# Reshaping a Nanobody Surface Against a Hemerythrin Family Protein

The target is a hemerythrin family protein from Eubacteriales.

Target sequence: MPETPDPEPVQQAQPSRKASQVKTYEFTSELETGNELIDSEHKELIDAINNLLLACGEGKGRGEIRKTLEFLNDYIAYHFSDEEKLQRQYGYPDYENHKRYHEEYKRIVAGILNEFEQGGATVALVSKTNQAIAGWLLNHIKKEDVKVAAHIRSKCQD

Starting binder, a nanobody, numbered sequentially from its first residue: QVQLVESGGGLVQAGGSLRLSCVVSGSIESIKIIGWYRQAPGKQRELVAAIKGKYFPEYVDSVKGRFTISKDNAKKTVYLQMNSLKPEDTADYFCNLERFLKGGGEVWGQGTQVTVSS

Backbone model:
């Protein structure tokens, strides 16, 4: 009797292995602006992003991932409001352009939440989250928010 | 539904210390701010100390250097360590939190009395 071949093992979701390889982000010294409030809020944003990526990579339920996205969406608006108040208080010259960047990012995050509501946490959505968040937010902090903090310091020293 | 239960108040002599505890019943995720307010007789309720998010503590000037706010997420507890107490610290102390989530709103504890005697 010929040997029947074993069925190829179905690749099961391996959340522990996938979760251990999920890229997360650190609040490194190059992200520090020197403003204590703003830096604390940037840490919160990075935590929220990591929570979302880990929840997706660990295969958490749709409700848990939704809560993490909703928190990120709400916290982004809260953080930008605080930052914009400081910019207005200290007369930041590039305020209007900086606010425009903030409004665009809020729309991007809201769009990701809407795509999640329609289709869940697909691989494409996770990839878009990484690109939009890592590419934009970290670059924005490094290039734009440090200038705001430097401006504030120059006004406080006078 | 989130509830706050304070403990640790009492009578203490000036120069003494107390630690207040606020146990959160329910989810501690999505907290915008959590902390302590106080109200002395005939006065408005005032902020004493709070943590914005996870990383940014705030204090009213009169307690800086004497009071320390901290939290233990595993125990769902926020602490107020009060050192070098003065009679003017005598008040009802209230735990308060505010959340981002829809319907989360502001929640108050019932308060705990701190009395600092001369």
């Amino acid at each position: 009797m010929p040997e029947t071949p074993d069925p190829e093992p179905v690749q099961q979701a391996q959340p522990s292995r996938k979760a251990s390889q999920v890229k997360t982000y650190e609040f490194t010294s190059e992200l520090e602006t020197g403003n204590e409030l703003i830096d604390s809020e940037h840490k919160e944003l990075i935590d929220a992003i990591n929570n979302l990526l880990l929840a997706c990579g660990e295969g958490k339920g749709r409700g848990e991932i939704r809560k993490t996205l909703e928190f990120l969406n709400d916290y982004i608006a809260y953080h930008f409001s605080d930052e914009e108040k400081l910019q207005r208080q200290y007369g930041y010259p590039d305020y209007e352009n900086h606010k425009r960047y903030h409004e665009e990012y809020k729309r991007i995050v809201a769009g990701i939440l809407n795509e999640f509501e329609q289709g869940g946490a697909t691989v494409a959505l996770v990839s878009k989250t990484n690109q939009a968040i890592a590419g934009w937010l970290l670059n924005h902090i490094k290039k734009e928010d440090v200038k705001v903090a430097a401006h504030i310091r120059s006004k406080c020293q006078d | 539904q989130v509830q706050l239960v304070e403990s640790g108040g009492g009578l203490v002599q000036a120069g003494g210390s107390l630690r207040l505890s606020c146990v959160v019943s329910g989810s501690i995720e999505s907290i915008k701010i959590i902390g302590w307010y106080r109200q002395a007789p005939g006065k408005q309720r005032e902020l004493v100390a709070a943590i914005k998010g996870k990383y940014f503590p705030e204090y009213v000037d009169s307690v800086k250097g004497r009071f320390t706010i901290s939290k233990d997420n595993a125990k769902k507890t926020v602490y107020l360590q009060m050192n070098s107490l003065k009679p003017e610290d005598t008040a009802d102390y209230f735990c308060n939190l505010e959340r981002f989530l829809k319907g989360g709103g502001e929640v108050w504890g019932q308060g705990t009395q701190v009395t600092v005697s001369s």

Both the structures and the binding effects here are computed, the effects by scoring modelled interfaces; nothing is measured.

## F56Y

F56 sits in the binder's CDR2 and packs against target residues E36, L37 and S40. The substitution keeps the aromatic ring and adds a hydroxyl. For a short report: what is the expected effect of F56Y on binding?

Prediction: Expected to enhance binding. Y56 keeps all three contacts. A likely reason is that the ring still covers L37 while the hydroxyl suits the polar neighbours, E36 and S40. F56Y is carried forward into the running best.

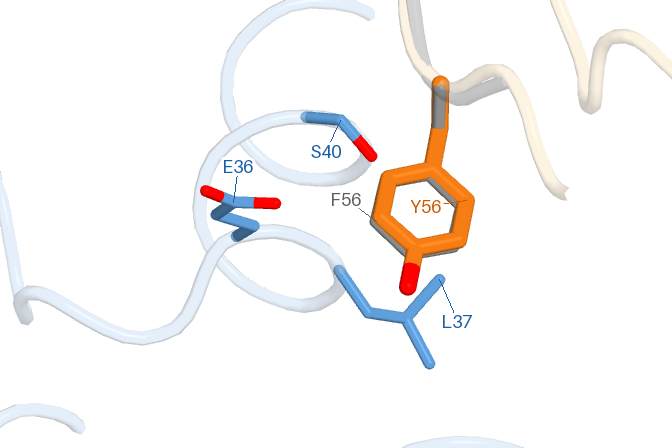
F56Y beside target residues E36, L37 and S40, with the old side chain gray, the new one orange and the target's residues blue. Dashes in these pictures mark polar contacts in a single prediction; the discussion ignores those that don't recur across predictions.

## I33L + K52R

Two substitutions arrive together. I33, in CDR1, has no steady contact with the target. K52, in CDR2, packs on target L37, forms salt bridges with E41 and D82, and hydrogen-bonds to Y78. Up, down or flat: binding after I33L + K52R?

Prediction: Up. R52 keeps L37 and both salt bridges but loses the hydrogen bond to Y78, and L33 still has no steady contact. Arginine stays positively charged, which probably preserves the match to the two acids. The contacts don't explain the gain, and the pair cannot be split into separate credits. Both substitutions join the running best.

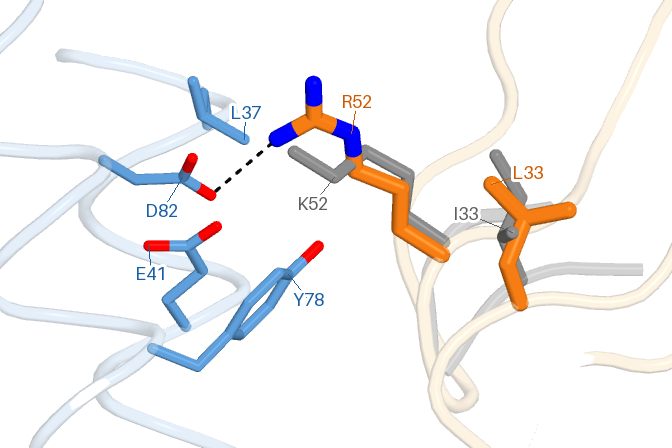
I33L + K52R, with target residues L37, E41, Y78 and D82.

## R52S + Y56R

Both positions are in CDR2. In the running best, R52 packs on target L37 and bridges to E41 and D82, while Y56 packs on E36, L37 and S40. Should the R52S + Y56R mutant bind the target worse than the running best?

Prediction: Yes, far worse. The model settles on no dependable placement for either new side chain, so new contacts cannot be read. The mutant gives up a positive charge at 52 and an aromatic ring at 56, and either loss could plausibly hurt; the test does not separate them. The running best stays as it was.

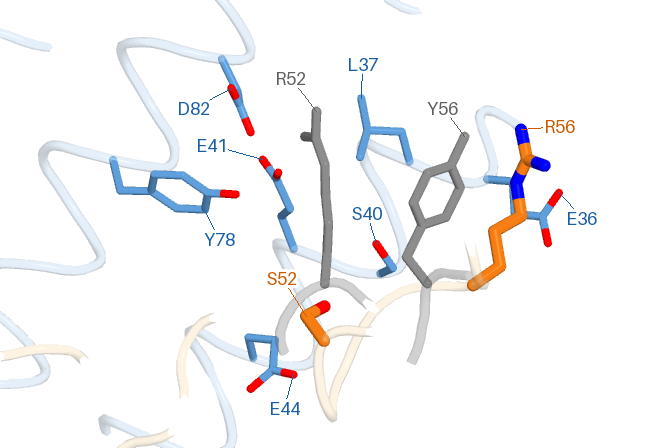
R52S + Y56R, laid onto the earlier design's pose, with target residues E36, L37, S40, E41, E44, Y78 and D82.

## F100S

F100 is in CDR3, where its ring packs on target residues F71, D74, Y75 and Y78. Serine is small and polar. Does F100S turn this binder into a better or a worse one?

Prediction: A much worse binder. S100 has no reliably modelled position. The likely cause is lost bulk and aromatic surface, since serine offers little to cover a patch made largely of the target's own aromatic residues. The substitution is dropped.

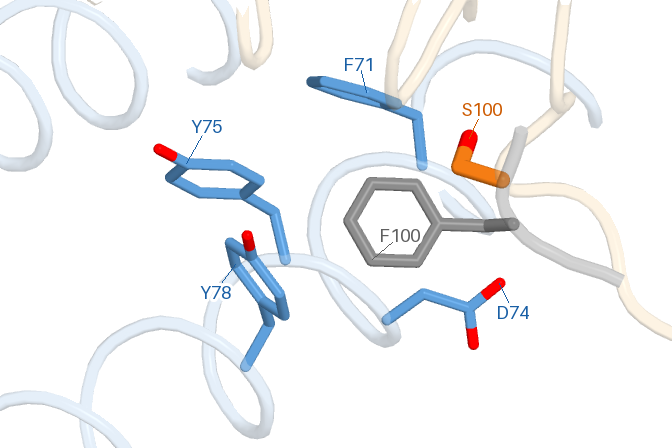
F100S, with target residues F71, D74, Y75 and Y78.

## G53F

G53, in CDR2, has no side chain beyond hydrogen and only grazes target E44. Phenylalanine puts a large ring there. Is the G53F mutant a stronger binder?

Prediction: No, it's a far weaker binder. The modelled position of F53 is too uncertain to interpret. One inference is that this part of the loop has little room for a bulky side chain. G53 stays in the running best.

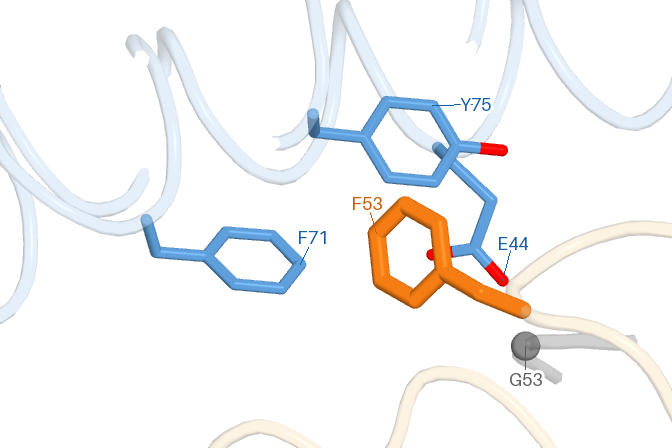
G53F, laid onto the earlier design's pose, with target residues E44, F71 and Y75.

## S30Y

S30 is a small polar residue in CDR1, resting against target F71. Tyrosine brings an aromatic ring to the same spot. What is the binding consequence of the S30Y mutant?

Prediction: Enhanced binding. Y30 still packs on F71, now with a larger, aromatic surface, which is the likely benefit. Elsewhere, the binder's L101 gains contacts with target E70 and F71, while the binder's E29 loses a salt bridge with target K67 and F100 loses its contact with D74. S30Y is carried forward.

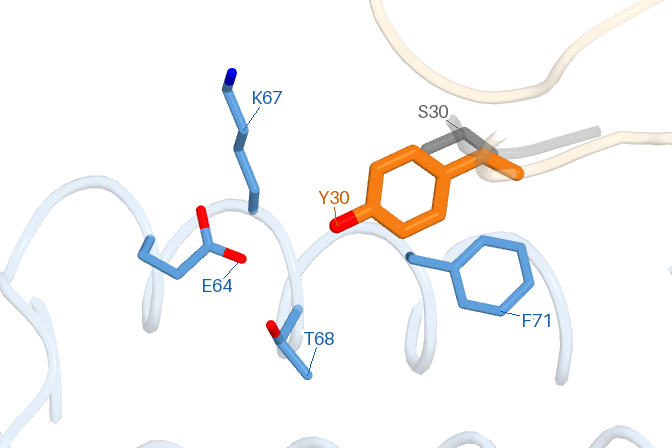
S30Y, with target residues E64, K67, T68 and F71.

## Y56Q

Y56 again: this CDR2 ring packs on target E36, L37 and S40. Glutamine is polar and uncharged, with no ring. What effect should Y56Q be expected to have on binding?

Prediction: Expected to diminish binding severely. Q56 keeps only a slight touch on E36, and the binder's neighbouring K54 loses its salt bridge with target E44. Polarity alone seems a poor substitute for the aromatic surface. The running best keeps Y56.

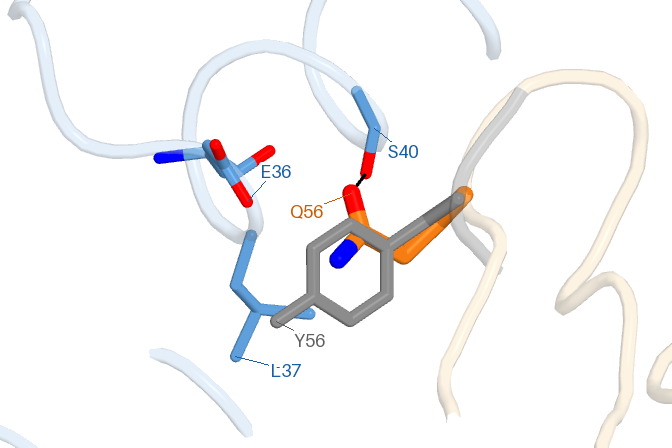
Y56Q, with target residues E36, L37 and S40.

## Y56P

The same tyrosine, with the same three target contacts, now becomes proline, which is smaller, nonpolar and rigid. Up, down or flat: binding after Y56P?

Prediction: Down, and by a wide margin. No trustworthy placement emerges for P56. Proline lacks the aromatic ring, and it also restricts the backbone, so either feature may contribute. The substitution is not kept.

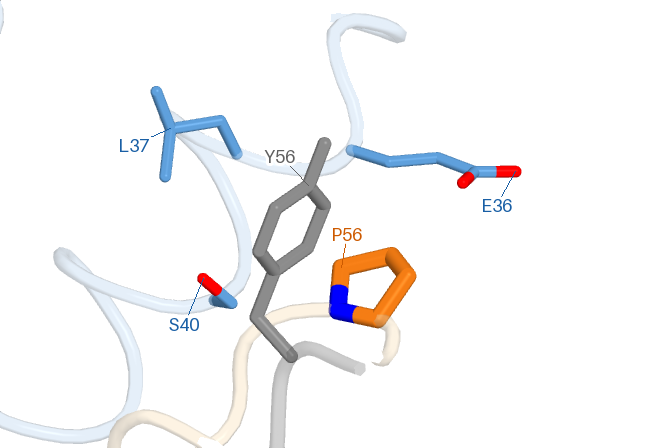
Y56P, laid onto the earlier design's pose, with target residues E36, L37 and S40.

## G53E

G53 in CDR2 makes only slight contact with target E44. Glutamate adds a longer side chain and a negative charge. Should the G53E mutant bind worse than the running best?

Prediction: Yes, far worse. The model gives E53 no position worth reading. Adding a negative charge close to the target's acidic E44 is probably unfavourable, and the added size may matter too, as it may for phenylalanine here. Glycine remains.

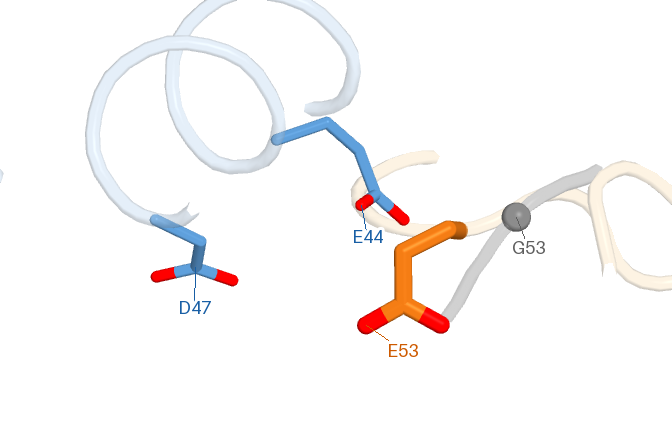
G53E, laid onto the earlier design's pose, with target residues E44 and D47.

## F100I

In the running best, F100 of CDR3 packs on target F71, Y75 and Y78. Isoleucine is also hydrophobic, but it is not aromatic. Does F100I make a better or a worse binder?

Prediction: A much worse binder. Yet I100 keeps all three contacts and adds D74, so the contact list does not explain the drop. Losing the aromatic ring, which serine also lacks, is a possible reason. F100 stays.

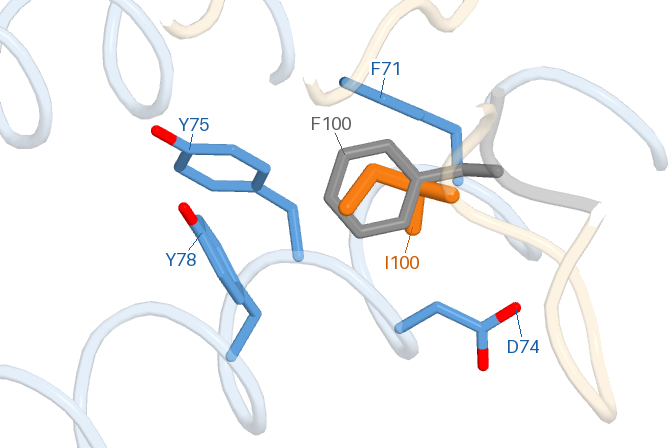
F100I, with target residues F71, D74, Y75 and Y78.

## K54Y

K54, in CDR2, packs on target E44 and forms salt bridges with E44 and D47. Its backbone also hydrogen-bonds to E44. Is the K54Y mutant a stronger binder?

Prediction: No, it's a far weaker binder. Y54 keeps the packing and the backbone hydrogen bond, but both salt bridges vanish. Tyrosine carries no positive charge to answer the two acids, which is the likely cost. The running best retains K54.

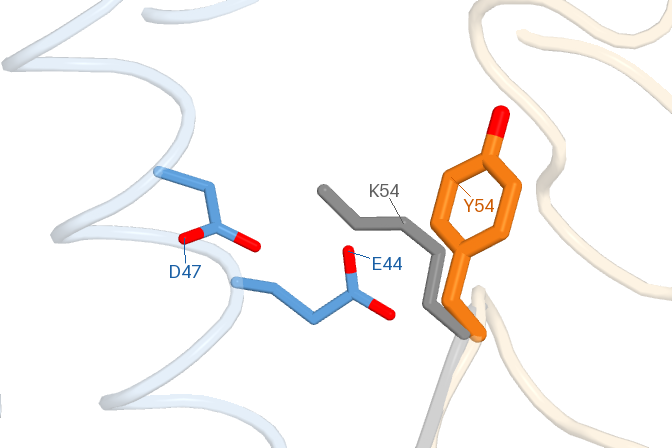
K54Y, with target residues E44 and D47.

## Y30R + Y56D

Y30, in CDR1, packs on target F71; Y56, in CDR2, packs on E36, L37 and S40. This mutant replaces both rings with charged side chains, one positive and one negative. What is the binding consequence?

Prediction: Strongly reduced binding. Neither new side chain has a dependable modelled position. Losing two aromatic surfaces at once is a plausible cause, but the shares of Y30R and Y56D cannot be told apart. Neither is carried forward.

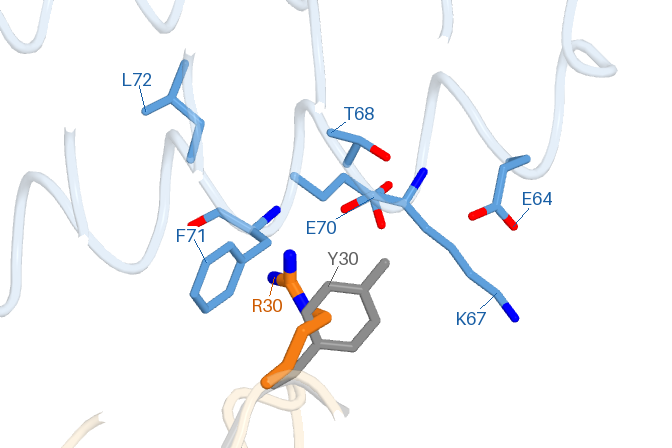
Y30R from the Y30R + Y56D mutant, laid onto the earlier design's pose, with target residues E64, K67, T68, E70, F71 and L72.

## Y55K

Y55, in CDR2, packs on target S40, K43, E44 and D47, and hydrogen-bonds to D47. Lysine exchanges the ring for a flexible, positively charged chain. What is the expected effect of Y55K?

Prediction: Expected to diminish binding severely. K55 barely reaches E44, and the binder's K54 loses its salt bridge with that residue, though F100 regains contact with D74. Lysine's charge could suit E44 and D47, but it also sits near the target's positive K43 and does not replace the ring's broad contact. Y55 stays.

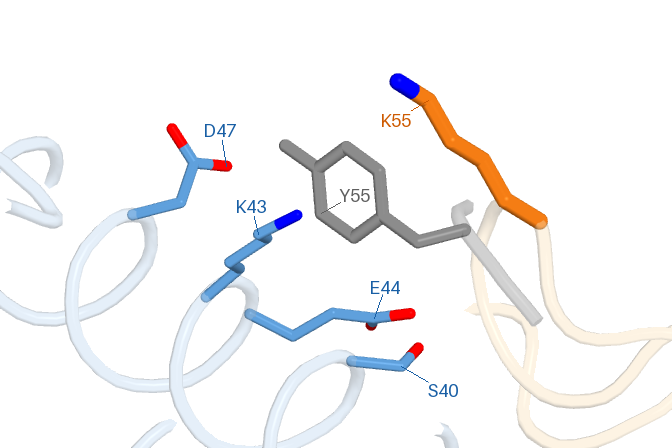
Y55K, with target residues S40, K43, E44 and D47.

## Y30H

Y30, in CDR1, packs on target F71. Histidine keeps an aromatic ring, but a smaller and more polar one. Up, down or flat: binding after Y30H?

Prediction: Down. H30 still packs on F71, but the overall pose shifts and the binder's L101 loses its contacts with target E70 and F71. The smaller ring may support this corner less well. Y30 remains in the running best.

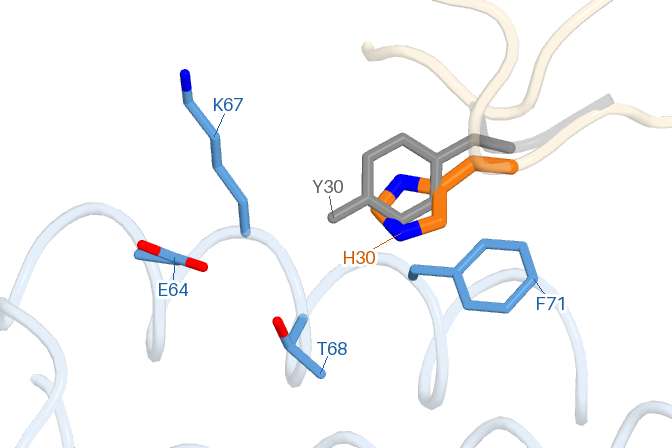
Y30H, with target residues E64, K67, T68 and F71.

## Y30H + K32R

Both residues are in CDR1: Y30 packs on target F71 and K32 packs on Y78. The second substitution keeps its positive charge. Should this mutant bind worse than the running best?

Prediction: Yes, worse. H30 stays on F71, but R32 only grazes Y78. L101 again loses E70 and F71, and K54 loses its salt bridge with E44. Since Y30H alone is also predicted to be worse, K32R evidently doesn't rescue it; its own effect remains unknown. Neither substitution is kept.

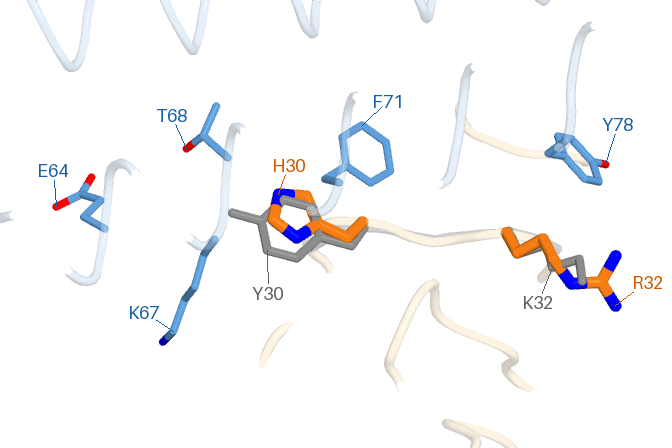
Y30H + K32R, with target residues E64, K67, T68, F71 and Y78.

## The Overall Best Design

The overall best carries S30Y + I33L + K52R + F56Y, and is predicted to bind far better than the starting design.

Final binder sequence: QVQLVESGGGLVQAGGSLRLSCVVSGSIEYIKLIGWYRQAPGKQRELVAAIRGKYYPEYVDSVKGRFTISKDNAKKTVYLQMNSLKPEDTADYFCNLERFLKGGGEVWGQGTQVTVSS

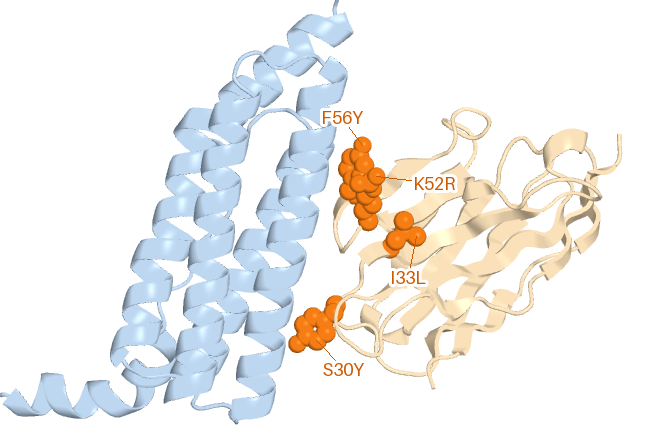
The whole final complex, with the target pale blue, the binder pale orange, and side chains that differ from the start shown as orange spheres.

## What This Target Wants From a Binder

The predictions favor an aromatic side chain at binder position 56, against target E36, L37 and S40. Tyrosine ranks above phenylalanine, while glutamine and proline fall far behind. Arginine and aspartate were tried there only alongside other substitutions, so their verdicts are less certain.

Position 100 favors phenylalanine against the target's F71, Y75 and Y78; neither serine nor isoleucine replaces it. Position 30 favors tyrosine over serine or histidine against F71, and Y55 is worth keeping in preference to lysine.

Positive charge suits the target's acids. K54 answers E44 and D47, and tyrosine is a poor replacement. At position 52, lysine or arginine can pair with E41 and D82, but arginine's advantage is unproven because it came with I33L. K32 is best left alone until K32R is tested by itself.

Finally, keep glycine at position 53: both a bulky ring and an acidic chain are predicted to be very costly. A substitute can also keep its listed contacts and still fare badly, as F100I does, so contacts alone are not a safe guide.